# Mutations in a minibinder against dTDP-glucose pyrophosphorylase

The target, dTDP-glucose pyrophosphorylase from Lactobacillales: MTEIVIPLTAFILPMKKQGKMRLVKMTLNNWIMIHGMRAGRMIANKRKHQIQAKIMPLVDQAMVDGLAPIGAKTKFKFDWYLPDRRTDLDNWTFTHKFIFDAFQASSVRGQVFMPNDNLNFVVATYDDFRGIDKDNPRVEINWEN

The starting binder, 63 residues long: WLAFMIGRFFRYLVAELQEATRGDLEDDDGDSADEKRASIEEAARFYAKSFRQHVAILERYAR

The site combines target strands bearing Val5, Pro7, Pro14, Met21 and Leu23 with a target helix bearing Lys54, Pro57, Leu58, Asp60 and Gln61. The binder lays two helices across this mixture of nonpolar and polar groups. All structures and outcomes described here are computed, and none is measured. Each variant is made from, and compared with, the best design so far, called the working design.

## p.Ser39Arg

With p.Ser39Arg, the binder is expected to bind less tightly. Ser39, in the binder's second helix, rests against target Met21. Arginine may be too bulky here, or unwelcome near the target's lysines, but the variant has no reliably modelled placement from which to judge. Serine stays.

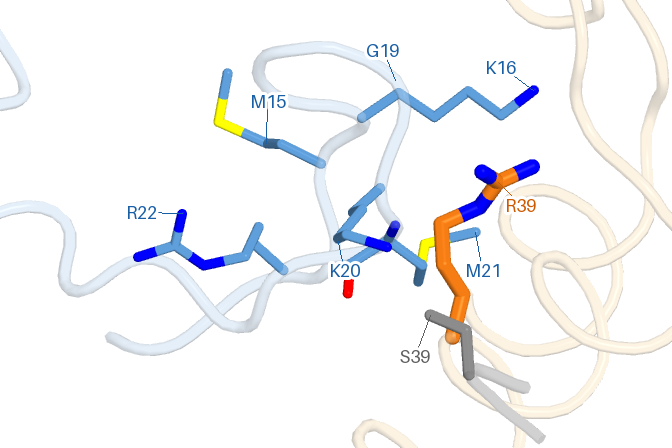
The p.Ser39Arg variant is overlaid on the earlier pose, with the old side chain gray, the new one orange, and target residues including Lys16, Lys20 and Met21 blue. In every panel, a dashed line is a polar contact in that particular model; the text counts only contacts that most of the models share.

## p.Leu25Trp/p.Ala43Trp

Predicted affinity following p.Leu25Trp/p.Ala43Trp turns out essentially unchanged. Binder position 25 trades target Met15 and Lys16 for Met21, while the previously unengaged position 43 reaches target Pro14, Met21 and Leu23. Binder Ala20 and Ser39 both lose target Met21, so the large rings may displace as much packing as they add. Neither is kept.

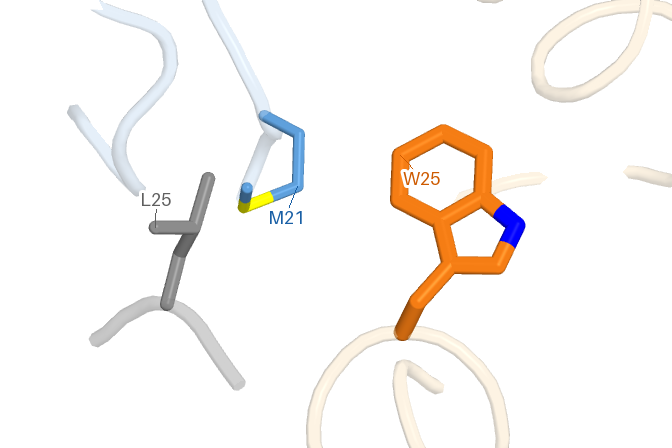
Mutation p.Leu25Trp appears beside target Met21, with the old binder overlaid on the new pose.

## p.Tyr47Met/p.His54Asp

For p.Tyr47Met/p.His54Asp, modelled affinity is down. In the second helix, binder Tyr47 lies against target Pro14, and binder His54 contacts target Pro7 and Leu58 while hydrogen bonding to the target's Lys54 backbone. Burying an aspartate there could be costly, but the variant cannot be placed with confidence, and either mutation may be responsible. Both are dropped.

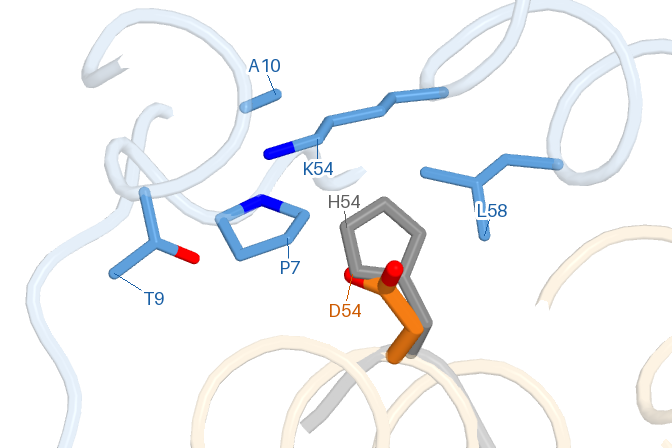
Mutation p.His54Asp is shown among target Pro7, Thr9, Lys54 and Leu58.

## p.Met5Asn

If p.Met5Asn is introduced, the prediction is improved binding. Met5, in the binder's first helix, leans on target Pro57, Asp60 and Gln61. Asparagine keeps the proline contact and hydrogen bonds to target Gln61, as the backbone of binder Leu2 now does too. A small amide appears to suit this polar edge, and the mutation enters the working design.

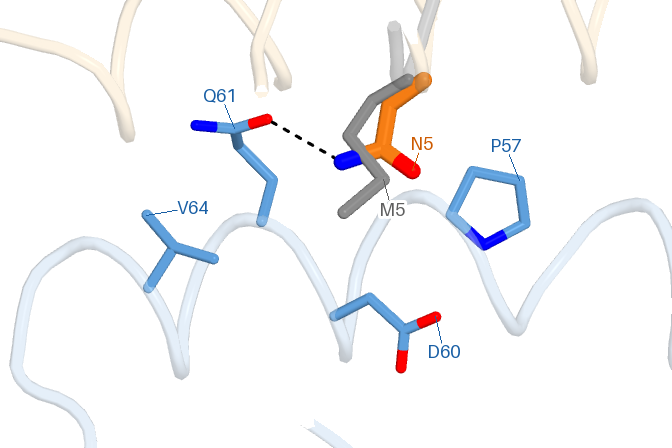
Mutation p.Met5Asn is shown with target Pro57, Asp60, Gln61 and Val64.

## p.Leu25Pro

The p.Leu25Pro variant is assessed next, and its predicted binding is on par with that of the working design. Binder Leu25, at the end of the first helix, now has no persistent target contact, and proline makes none either. Proline often disrupts helices but is plausibly tolerated at this terminus. Leucine is retained.

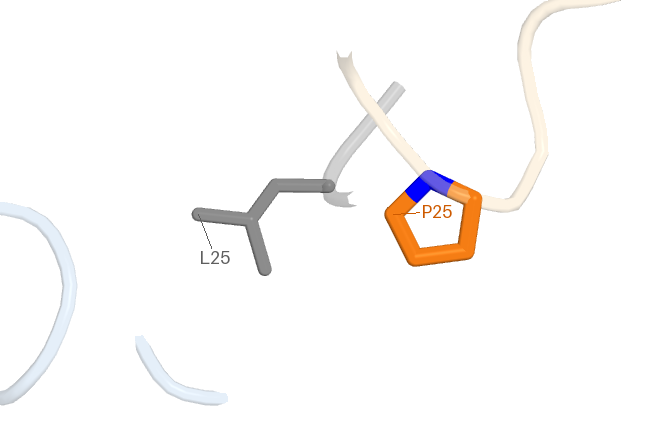
Mutation p.Leu25Pro is shown with the old binder overlaid on the new pose and no target residue near enough to draw.

## p.Leu58Val

With p.Leu58Val, the binder is expected to bind less tightly. Binder Leu58, in the second helix, spans target Pro57, Leu58 and Gln61. Valine no longer reaches the proline, and binder His54 loses target Pro7. Shorter reach and valine's lower helix propensity may both contribute, and the mutation is set aside.

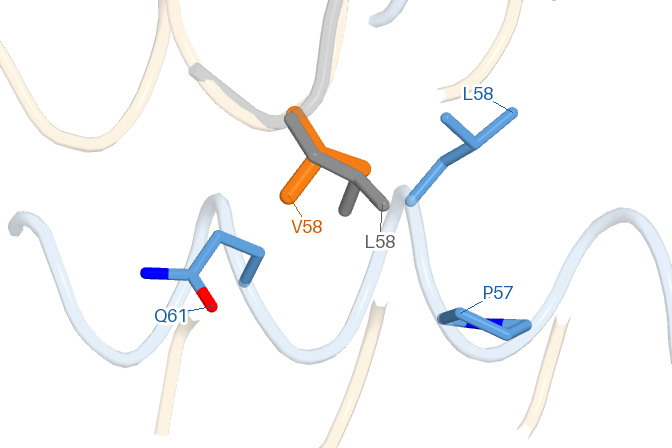
Mutation p.Leu58Val is shown opposite target Pro57, Leu58 and Gln61.

## p.Trp1Ser/p.Asp24Ile

Computed affinity following p.Trp1Ser/p.Asp24Ile turns out much higher. The binder's terminal Trp1 contacts target Val64 and Val108, whereas serine only grazes target Gln61. Late in the first helix, binder Asp24 has no stable partner, but isoleucine settles against target Met21. This nonpolar pairing is a plausible source of the gain, although the two effects cannot be separated. Both mutations are carried forward.

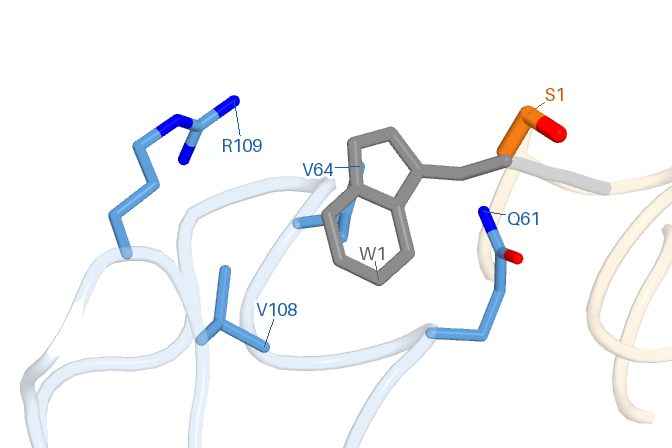
Mutation p.Trp1Ser is shown with target Gln61, Val64, Val108 and Arg109.

## p.Glu16Asp/p.Gln53Glu

For p.Glu16Asp/p.Gln53Glu, predicted affinity is sharply down. In the first helix, binder Asp16 keeps the salt bridge to target Lys54, loses the packing against it, and hydrogen bonds to target Gln50. In the second, binder Glu53 retains target Pro7 and Thr9 but loses the bond to the target's Asp135 backbone, perhaps because glutamate cannot donate to a carbonyl. Binder Leu2 and Asn5 also lose their bonds to target Gln61. The pair is rejected.

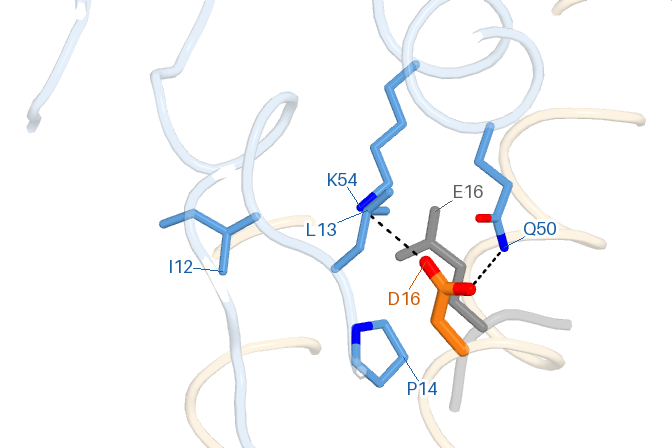
Mutation p.Glu16Asp is shown with target Pro14, Gln50 and Lys54.

## p.Phe46Trp/p.Ile57Phe

If p.Phe46Trp/p.Ile57Phe is introduced, the prediction is greatly impaired binding. Both positions lie in the second helix. Binder Trp46 keeps target Thr9, Ile12 and Leu23, adding target Pro14 and a backbone hydrogen bond. Binder Phe57 leaves target Leu58 and extends to target Ile6, Asn136 and Arg138. Meanwhile, binder Glu16 and Glu19 lose target Pro14, suggesting that the extra bulk unseats the first helix. Neither mutation is kept.

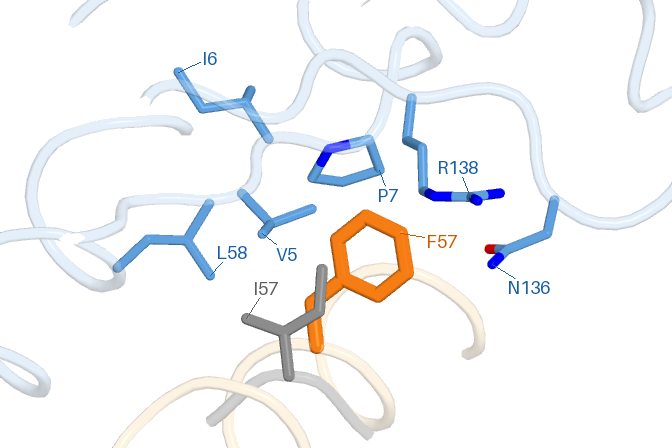
Mutation p.Ile57Phe is shown among target Val5, Ile6, Pro7, Leu58, Asn136 and Arg138.

## p.Ala20Asp

The p.Ala20Asp variant has much weaker predicted binding than the working design. Ala20, in the binder's first helix, fits against target Pro14, which aspartate scarcely meets. One turn away, binder Glu16 loses its packing and its salt bridge to target Lys54. A carboxylate facing the nonpolar proline probably disturbs the whole patch, and alanine stays.

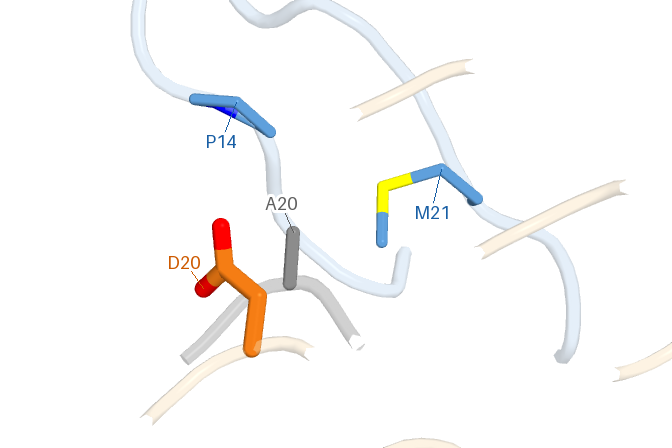
Mutation p.Ala20Asp is shown beside target Pro14 and Met21.

## p.Asp29Arg/p.Tyr61Leu

With p.Asp29Arg/p.Tyr61Leu, the binder is expected to bind about as tightly. In the binder's loop, Asp29 brushes target Lys20, whereas arginine rests on target Gly19. Near the end of the second helix, binder Leu61 keeps target Gln61 and Ala62 but gives up target Leu58 and tyrosine's hydrogen bond to the target's Val5 backbone. These losses may be minor or offset by the arginine. The working design is unchanged.

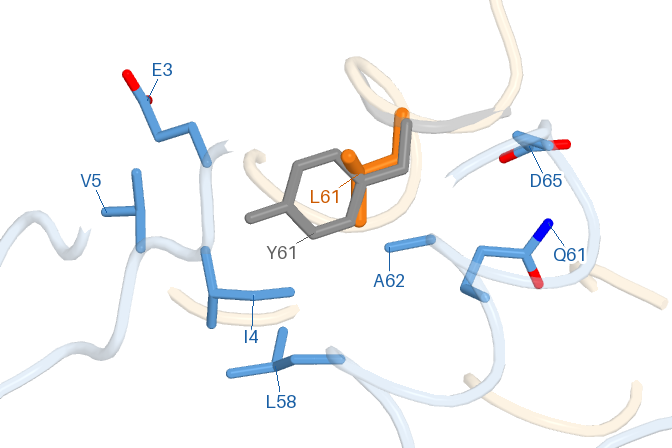
Mutation p.Tyr61Leu is shown with target Val5, Leu58, Gln61 and Ala62.

## p.Arg8Val

Modelled affinity following p.Arg8Val turns out lower. Arg8, in the binder's first helix, lies along target Pro57 and forms a salt bridge with target Asp60. Valine loses the bridge and most of the packing. Its short, branched side chain may suit neither the distance to the proline nor the helix itself, and arginine is retained.

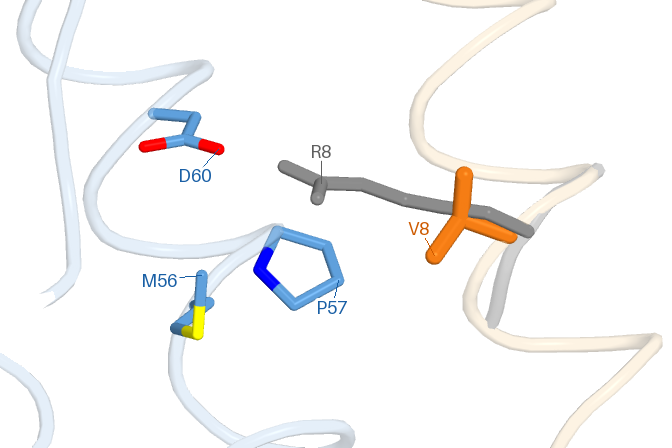
Mutation p.Arg8Val is shown with target Met56, Pro57 and Asp60.

## p.Tyr47Leu/p.Lys49Met

For p.Tyr47Leu/p.Lys49Met, computed affinity is down. Binder Tyr47 now contacts target Leu23, while leucine finds no lasting partner. Binder Lys49 hydrogen bonds to the backbone of target Lys134, whereas methionine lacks the amine and only skims target Thr9. Either loss could loosen the second helix's hold, and both mutations are discarded.

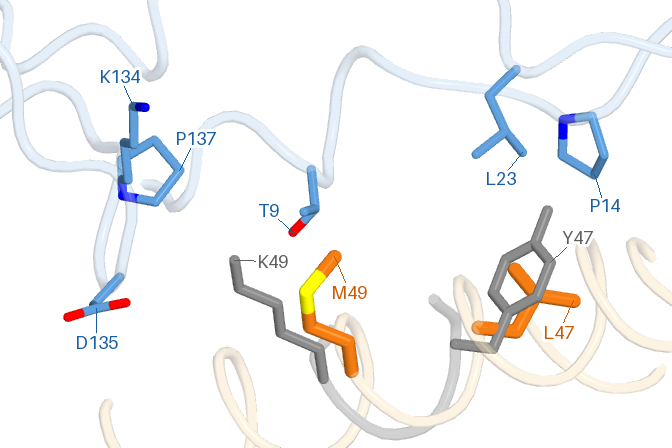
Mutations p.Tyr47Leu/p.Lys49Met are shown with target Thr9, Pro14, Leu23 and Lys134.

## p.Phe9Val/p.Tyr12Ala

If p.Phe9Val/p.Tyr12Ala is introduced, the prediction is improved binding. Both mutations remove rings from the first helix. Binder position 9 shifts from target Lys54 to Pro57, and position 12 still meets target Ala53. Binder Leu13 and His54 now pack against target Lys54, which suggests that the smaller side chains let their neighbours settle. The pair joins the working design, with neither credited alone.

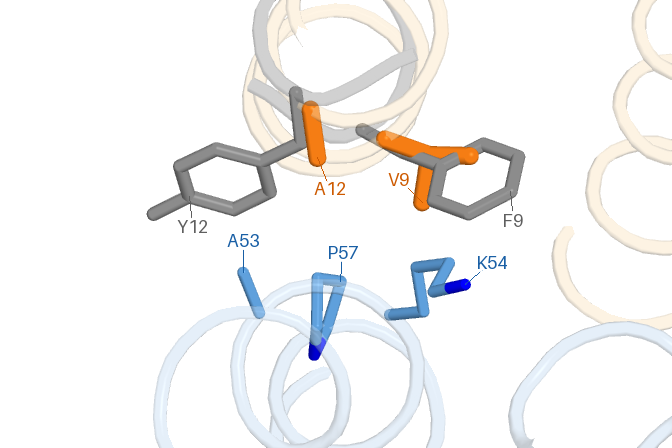
Mutations p.Phe9Val/p.Tyr12Ala are shown with target Ala53, Lys54 and Pro57.

## p.Glu16Asp

Assessed alone, p.Glu16Asp gives predicted binding on par with that of the working design. The shorter acid again keeps target Pro14 and the salt bridge to target Lys54, exchanging some packing for a hydrogen bond to target Gln50. This tolerance points to p.Gln53Glu as the likelier cause of the earlier pair's large loss, although the background has since changed. Glutamate stays.

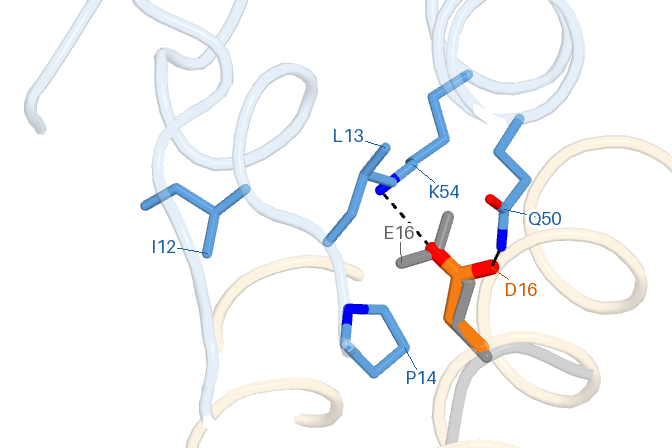
Mutation p.Glu16Asp is shown near target Leu13, Pro14, Gln50 and Lys54.

## p.Glu16Asp/p.Ile57Leu

With p.Glu16Asp/p.Ile57Leu, the binder is expected to bind about as tightly. Binder Asp16 behaves as it does alone, and binder Leu57 reproduces isoleucine's contacts with target Val5, Pro7 and Leu58. This patch seems to accept either aliphatic shape at the same volume. Neither mutation is adopted.

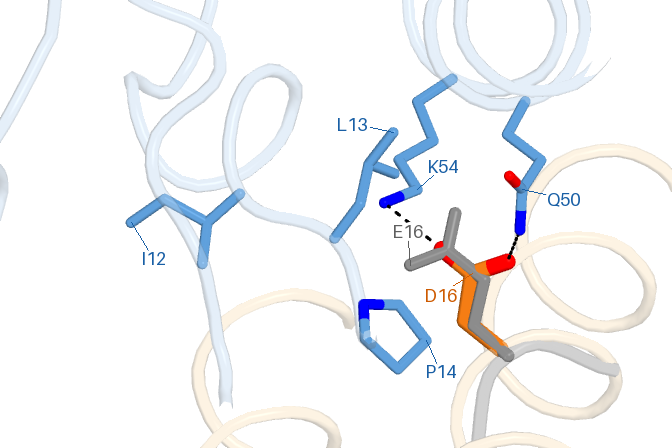
Mutation p.Glu16Asp from this pair is shown with target Pro14, Gln50 and Lys54.

## p.Arg8Gln

Predicted affinity following p.Arg8Gln turns out essentially unchanged. Glutamine loses the salt bridge to target Asp60 but still lies along target Pro57, and binder Leu2 gains packing against target Gln61. Set beside the valine variant, this suggests that reaching the proline with a helix-compatible side chain matters more than charge. Arginine remains.

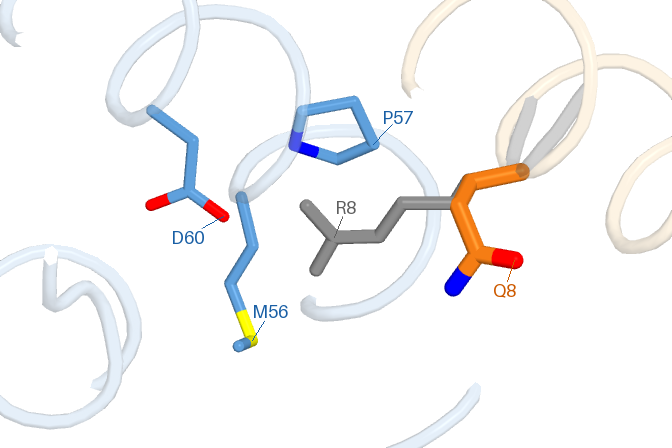
Mutation p.Arg8Gln is shown with target Met56, Pro57 and Asp60.

## The resulting design and the target's preferences

The best design carries p.Trp1Ser/p.Met5Asn/p.Phe9Val/p.Tyr12Ala/p.Asp24Ile. Its interface is confidently modelled, and it is predicted to bind far better than the starting binder.

Its sequence: SLAFNIGRVFRALVAELQEATRGILEDDDGDSADEKRASIEEAARFYAKSFRQHVAILERYAR

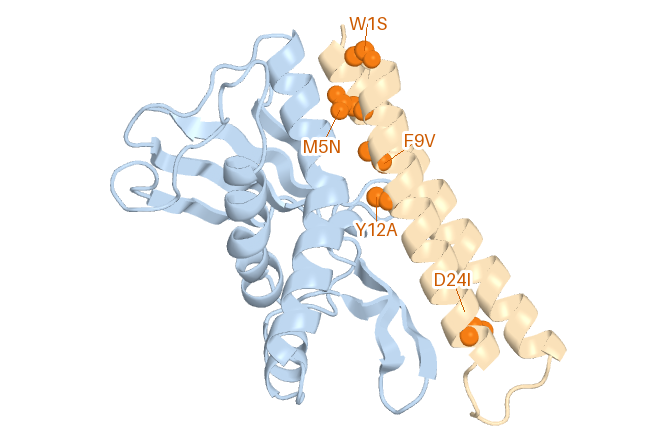
The final complex shows the target in pale blue and the binder in pale orange, with side chains that differ from the start as orange spheres.

Along the binder's first helix, the predictions favor a small amide at position 5 for target Gln61, a long side chain at 8 for target Pro57, and compact residues at 9 and 12, taken together. Either acid at binder position 16 serves target Lys54, while alanine at 20 and isoleucine at 24 appear to suit the nonpolar surface around target Pro14 and Met21.

Along the second helix, they favor keeping binder Phe46 and Tyr47 against target Leu23, with isoleucine or leucine at binder position 57 and leucine at 58 against target Leu58. Binder Lys49, Gln53 and His54 supply hydrogen bonds to the target backbone, and side chains able to donate such bonds seem preferred, although each is mutated only in a pair.

The predictions disfavor aspartate at binder position 20, arginine at 39, valine at 8 or 58, joint enlargement of 46 and 57, and probably acids at 53 and 54. Overall, they favor a close fit with well-placed hydrogen bond donors over added bulk.